Researcher: The target is the Rad52/22 double-strand break repair protein from Cytophagia.

Target sequence: MNSETNTNTLDILTQPIQPEEIEWRVQMQTKTGKIIVVPYITNRCVMERFDRQFGWANWQNEITEIQGGFLCKVIVTIPATDTTPAQTLFKMDGASRTDIEPVKGGISDAMKRCAVQFGLGRSLYNYPRVMIDTPDKFIPDWASQQLDVLVKKINDGSYRGGDMVVLKASYAKS

Starting minibinder: GMTLDEVMPELWREADSGNFLREPERYLAQLPEEDTRLAAIVGIQHYLEMNGQREKAEEAYRYLQSQ

The predicted pose of the binder on its target:
Amino acid sequence: MNSETNTNTLDILTQPIQPEEIEWRVQMQTKTGKIIVVPYITNRCVMERFDRQFGWANWQNEITEIQGGFLCKVIVTIPATDTTPAQTLFKMDGASRTDIEPVKGGISDAMKRCAVQFGLGRSLYNYPRVMIDTPDKFIPDWASQQLDVLVKKINDGSYRGGDMVVLKASYAKS
Amino acid sequence: GMTLDEVMPELWREADSGNFLREPERYLAQLPEEDTRLAAIVGIQHYLEMNGQREKAEEAYRYLQSQ
């Protein structure tokens, strides 16, 4: 039997992010006919990971509207043990209203930032910078497929590119 | 010139310190290609945003827009 010392109480939150847990957003269009995209975790990712990590009854959030946006407080209850009392801890973060769906988007962003403080999605910082070779201002379907593959390669340790990658269409027959 | 791989660790540290935003061209001069410099700025803006450094993230975004 391998003796593993498991001291990380946040094991579920720190597991690799799967492609379906990522929303890629266009950050800018370059003068060279490319778009630069950045990854964000989805709201579903936050909720499902927190449910698995803590149990659905052992975490909650509180949203407060503030000037310019929203403040999210995520509260986690850690049950008592034979040697420790029950503990409640929290993390807080805020976000501005978004351009589209300002209330929904702002609340979503604030909650995601709290989740990052718990360690969820920090691995996204280590992803390569991604450009997509397209004149479009949106991510084409072929690029979305390549982004999924990129994430899988990063997760299984087979990605061998540098800190910047340019995605190009491979649909010559299509 | 240096690759993005070689420069980004310094850029992460200098984003947190505020030094990058005070003198962005100093740090970006190490990167010879415009696309690489833009990618670095985007990475810094995203990092600052995700770490709750909203004012710095907005400043980085404005700098990106000026490029």

Modeller: The structures are modelled, and the binding effects estimated from them are untested by experiment.

Researcher: I only have budget for variants that improve binding. Does the binder edit Ala39→Asp qualify?

Modeller: Ala39, in helix 3, rests against target Arg129 and Met164. The edit doesn't qualify; predicted binding drops sharply, and no reliable bound arrangement emerges. Even with an arginine nearby, the spot may be too tight or too sheltered from water for a carboxylate.

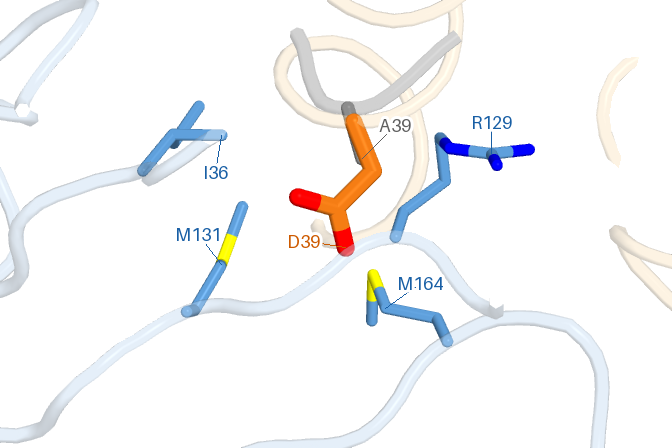
Ala39→Asp overlaid on the earlier pose near target Arg129 and Met164, with the old side chain gray, the new one orange and target residues blue. The close-ups each come from a single predicted structure, whose polar contacts are dashed; a bond that most other predictions lack is treated as absent in the text.

Researcher: Does Gly43→Glu represent an improvement in binding?

Modeller: Gly43, also in helix 3, just brushes target Arg129. No, the prediction is a large regression. The binder's placement becomes uncertain, perhaps because a long, charged side chain needs room that glycine does not.

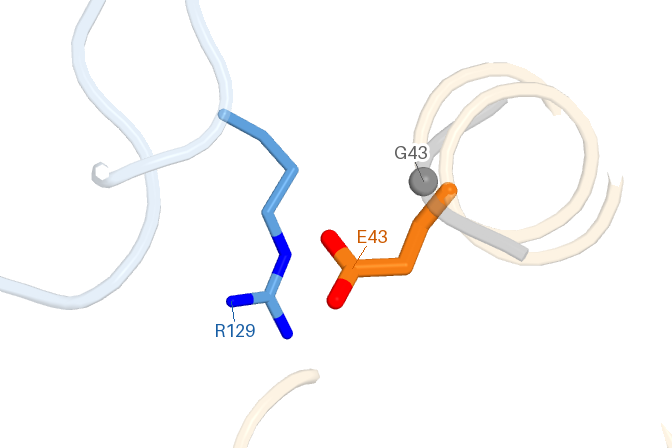
Gly43→Glu beside target Arg129.

Researcher: Is binding worse or better with Asp35→Val/Leu38→Gly/Tyr47→Met/Gly52→Thr?

Modeller: In helix 3, Asp35 hydrogen-bonds to target Thr32, forms a salt bridge with Lys34 and touches Met131. Binder Leu38 lies against target Met28 and Thr30, and binder Tyr47 against target Tyr125. Gly52, in a binder loop, grazes target Asp93. Predicted binding is far worse, with no dependable complex. Losing both polar bonds and packing could explain it, but no single edit can be blamed.

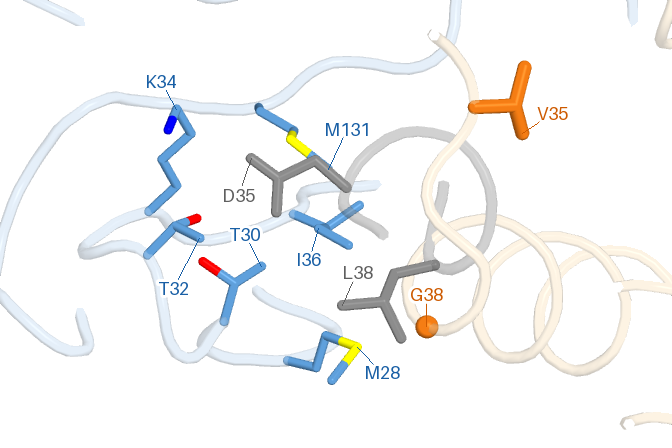
Asp35→Val/Leu38→Gly overlaid on the earlier pose near target Met28, Thr30, Thr32 and Lys34.

Researcher: Does Asp35→Gln/Ala39→Trp/Arg54→His/Leu64→Phe earn a place in my budget?

Modeller: Asp35 and Ala39 face target Lys34 and Arg129, respectively. In binder helix 4, Arg54 skims target Arg113 and Leu64 meets target Met28. It doesn't; computed binding falls steeply, leaving no trustworthy contacts to inspect. Tryptophan may crowd the interface, and neutral glutamine cannot keep the salt bridge, though these effects aren't separated.

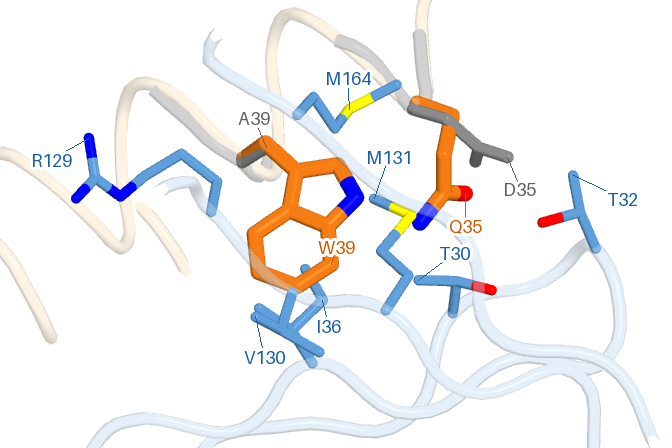
Ala39→Trp/Asp35→Gln overlaid on the earlier pose near target Thr32, Arg129, Met131 and Met164.

Researcher: Is His46→Asn an improvement?

Modeller: His46, in helix 3, nestles against target Val38, Pro39 and Tyr40 and hydrogen-bonds to the Pro39 backbone. No, it is a large predicted regression, without a convincing docked structure. Asparagine can form hydrogen bonds, but probably lacks the ring's reach and packing surface.

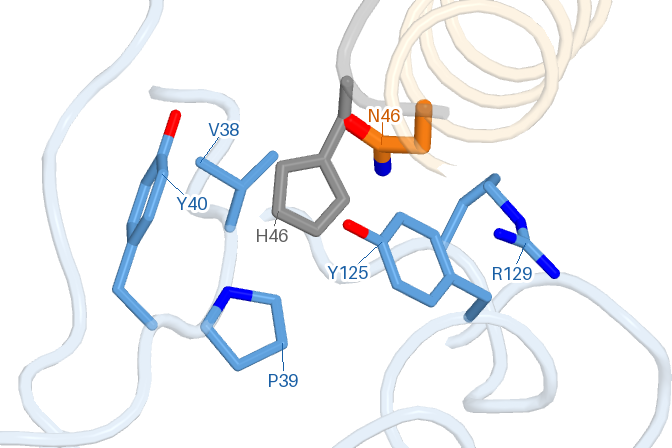
His46→Asn beside target Val38, Pro39 and Tyr40.

Researcher: Is binding worse or better with Glu49→Met?

Modeller: Glu49, further along that helix, touches target Tyr40 and hydrogen-bonds to it. Much worse, by prediction, and the binding geometry is unresolved. Methionine offers length without a carboxylate, which suggests that polar bonding matters here.

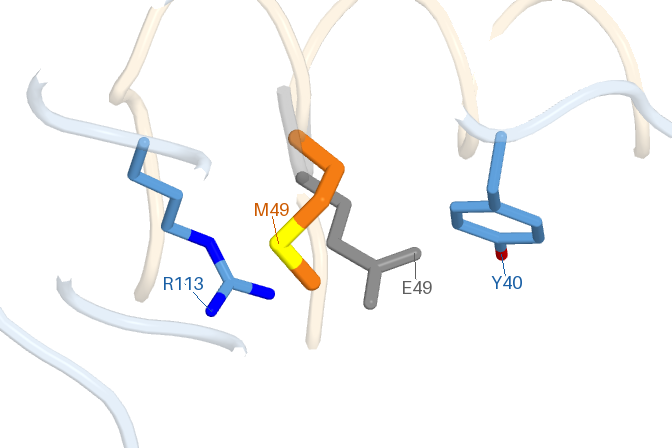
Glu49→Met beside target Tyr40 and Arg113.

Researcher: Would Ala39→Glu qualify for my budget?

Modeller: This again replaces the methyl group against target Arg129 and Met164. It wouldn't; modelled binding goes far down, with no clear placement. Both acids fare badly here, as does the combination containing tryptophan, so limited space is a plausible common cause.

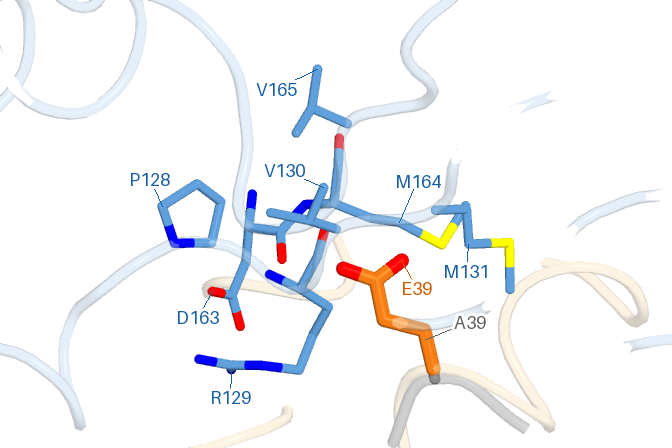
Ala39→Glu overlaid on the earlier pose near target Arg129, Met131 and Met164.

Researcher: Does Arg54→Tyr represent an improvement?

Modeller: Arg54 makes only glancing contact with target Arg113, another positive residue. Yes, a predicted improvement, and this variant replaces the starting design as the template. Tyr54 hydrogen-bonds to target Asp93 and lies against both Asp93 and Arg113, while binder His46 gains contact with target Leu124. The ring and hydroxyl probably add useful contacts while removing charge repulsion.

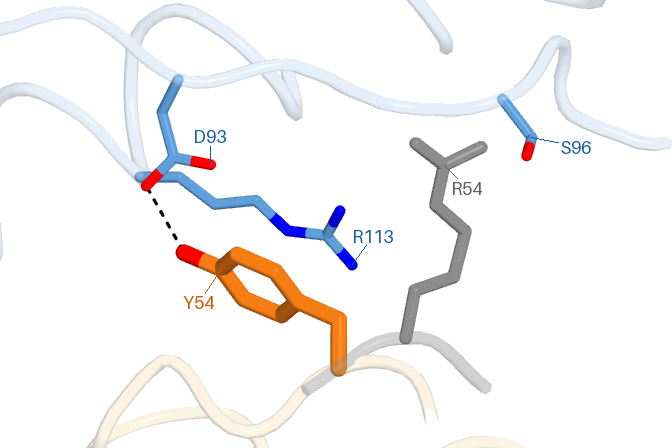
Arg54→Tyr beside target Asp93, Ser96 and Arg113.

Researcher: Against that template, is binding worse or better with Leu4→Gly/Asp35→Glu/Tyr54→Asn/Leu64→Ile?

Modeller: Leu4, in helix 1, sits against target Arg129, Asp163 and Met164. The other three engage target Lys34, Asp93 and Met28, respectively. Worse, the prediction says. Gly4 hardly reaches target Asp163, and Asn54 trades the ring's contacts for a hydrogen bond to target Arg113. Glu35 and Ile64 keep their partners. Elsewhere, binder His46 loses target Leu124, though binder Val42, Glu49 and Met50 gain contacts. Reduced packing at positions 4 and 54 may contribute, but neither is isolated.

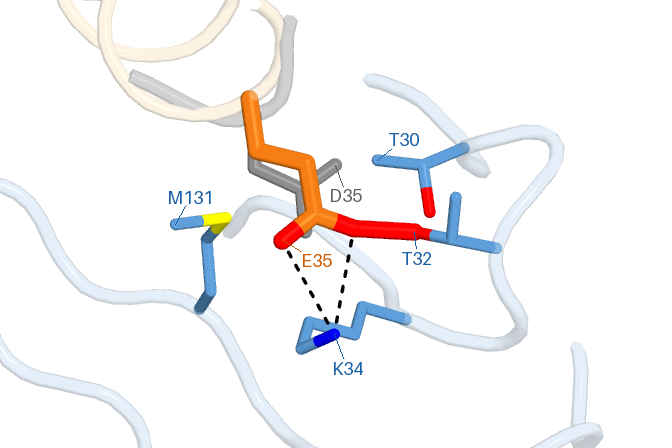
Asp35→Glu beside target Thr32, Lys34 and Met131.

Researcher: Does Asp35→Glu alone merit the spending?

Modeller: Asp35 bonds to target Thr32 and Lys34 and touches Met131. It doesn't; expected binding falls a long way. Glu35 keeps the hydrogen bond and salt bridge, with some packing shifting from target Thr32 to Lys34. Its extra length may strain the fit, but the contacts explain neither so large a loss nor why the preceding combination suffers less.

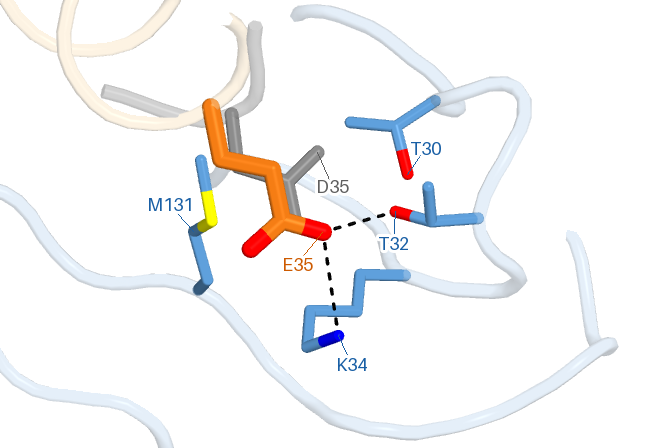
Asp35→Glu with target Thr30, Thr32, Lys34 and Met131.

Researcher: Is Leu64→Val an improvement on the template?

Modeller: Leu64 makes helix 4's hydrophobic contact with target Met28. No, a computed regression. Val64 still touches that methionine, and binder Val42 gains contact with it, so the cause isn't obvious. The shorter, beta-branched valine may fit less snugly or support the helix less well.

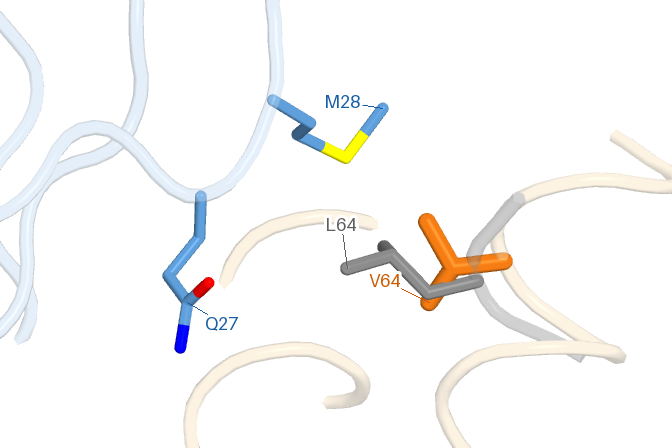
Leu64→Val beside target Gln27 and Met28.

Researcher: Does Glu49→Ile make binding worse or better?

Modeller: In this template, Glu49 has a salt bridge to target Arg113 as well as its hold on Tyr40. Far worse, as modelled, and no credible complex appears. Like methionine, isoleucine cannot replace those polar bonds, strengthening the case for an acid here.

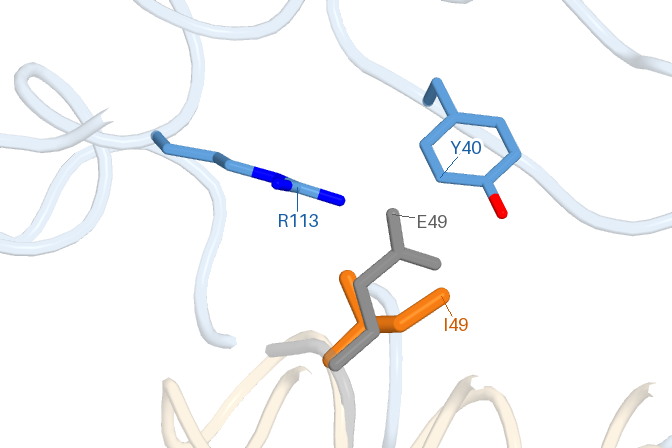
Glu49→Ile overlaid on the earlier pose near target Tyr40 and Arg113.

Researcher: If I pay only for gains, does Trp12→Phe/Leu38→Asp qualify?

Modeller: Trp12, in helix 1, lightly touches target Tyr125 and Arg129, while Leu38 covers target Met28 and Thr30. It qualifies; predicted binding goes up, and both edits enter the template. Phe12 remains a marginal contact, and Asp38 retains only target Met28. Elsewhere, binder Glu34 forms a salt bridge with target Lys31, and binder Met8 and Val42 pick up target Asp163 and Met28, respectively. The benefit may come from a small resettling of the binder, with neither edit separately responsible as far as this trial can show.

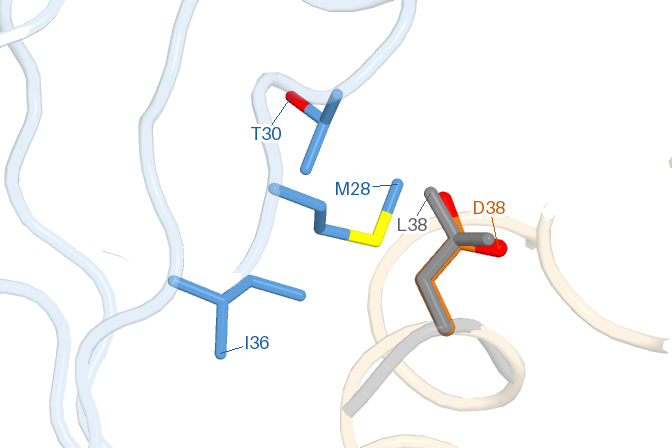
Leu38→Asp beside target Met28, Thr30 and Ile36.

Researcher: Does Thr36→Val represent an improvement?

Modeller: Thr36, in helix 3, only grazes target Met164. No; predicted binding is about the same, so the template stands. Val36 swaps a hydroxyl for a methyl and settles against that methionine, but the added contact apparently counts for little.

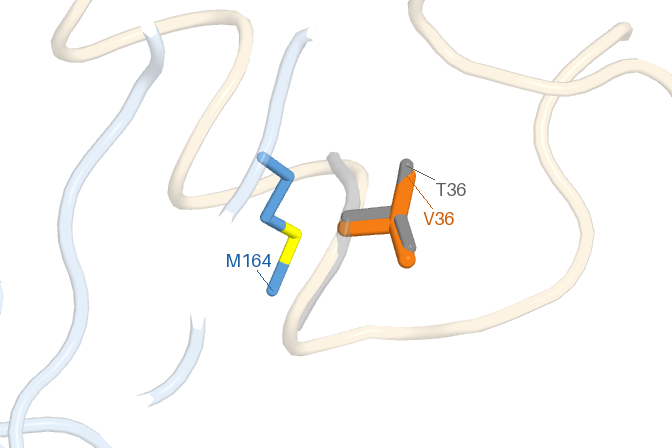
Thr36→Val beside target Met164.

Researcher: Is binding worse or better with Tyr61→Asp?

Modeller: Tyr61, in helix 4, scarcely reaches target Gln27. Neither; computed binding is essentially unchanged, and the template keeps tyrosine. Asp61 makes similarly faint contact, suggesting that the ring adds little here.

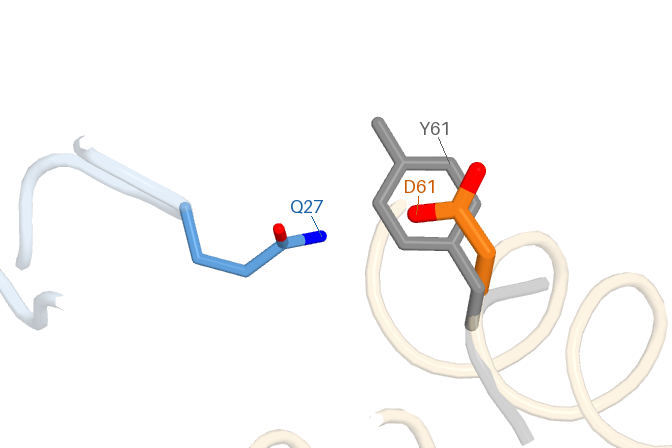
Tyr61→Asp beside target Gln27.

Researcher: Does Ile44→Val/Glu49→Asp/Met50→Leu/Tyr61→Asp qualify for the budget?

Modeller: In binder helix 3, Ile44 has no consistent target contact, Glu49 bonds to target Tyr40 and Arg113, and Met50 leans on target Leu124 and Tyr125. Binder Tyr61 skims target Gln27. It does; modelled binding rises, making this the template. Asp49 keeps the hydrogen bond and salt bridge but no longer presses against target Tyr40, which Leu50 adds to its contacts. Asp61 now hydrogen-bonds to target Gln27, and Val44 still has no steady partner. Binder Phe12 settles onto target Tyr125, while the recent contacts of binder Met8 and Glu34 disappear. Closer packing around the target's tyrosines may help, but the credit belongs to the set, and Tyr61→Asp alone is neutral.

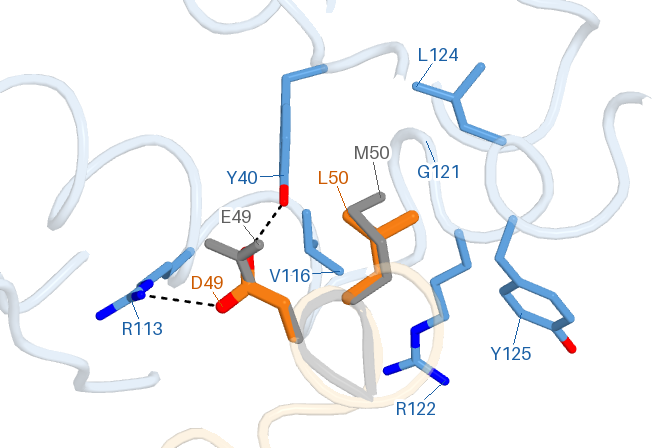
Met50→Leu/Glu49→Asp beside target Tyr40, Arg113, Leu124 and Tyr125.

Researcher: Which design is best overall?

Modeller: That last template is predicted to bind far better than the start, with a confidently modelled interface. It carries Trp12→Phe/Leu38→Asp/Ile44→Val/Glu49→Asp/Met50→Leu/Arg54→Tyr/Tyr61→Asp.

Final sequence: GMTLDEVMPELFREADSGNFLREPERYLAQLPEEDTRDAAIVGVQHYLDLNGQYEKAEEADRYLQSQ

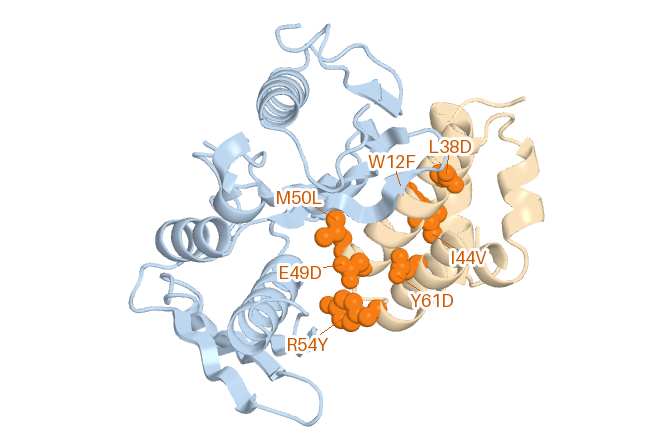
The final complex, with the target pale blue, the binder pale orange and side chains that differ from the start as orange spheres.

Researcher: What does this target want from a binder?

Modeller: The predictions favor an interface centered on binder helix 3. It has aspartate at 35 for target Thr32 and Lys34, very small residues at 39 and 43 near target Arg129, and histidine at 46 against target Val38, Pro39 and Tyr40. Position 49 suits an acid that bonds to target Tyr40 and Arg113, while 50 suits a hydrophobic side chain such as leucine against target Leu124 and Tyr125.

On helix 4, they favor leucine at 64 against target Met28 and tyrosine at 54 against target Asp93 and Arg113, the only gain traced to a single edit. Binder Leu4, Val42, Gln45 and Tyr47 also keep their places in the interface, though none is varied alone, and Phe12 and Asp38 are supported only as a pair.

They argue against putting large or acidic side chains at binder positions 39 and 43, lengthening Asp35, shortening His46 or Leu64, and making position 49 hydrophobic. A nearby opposite charge or an extra contact is not enough by itself to raise predicted binding.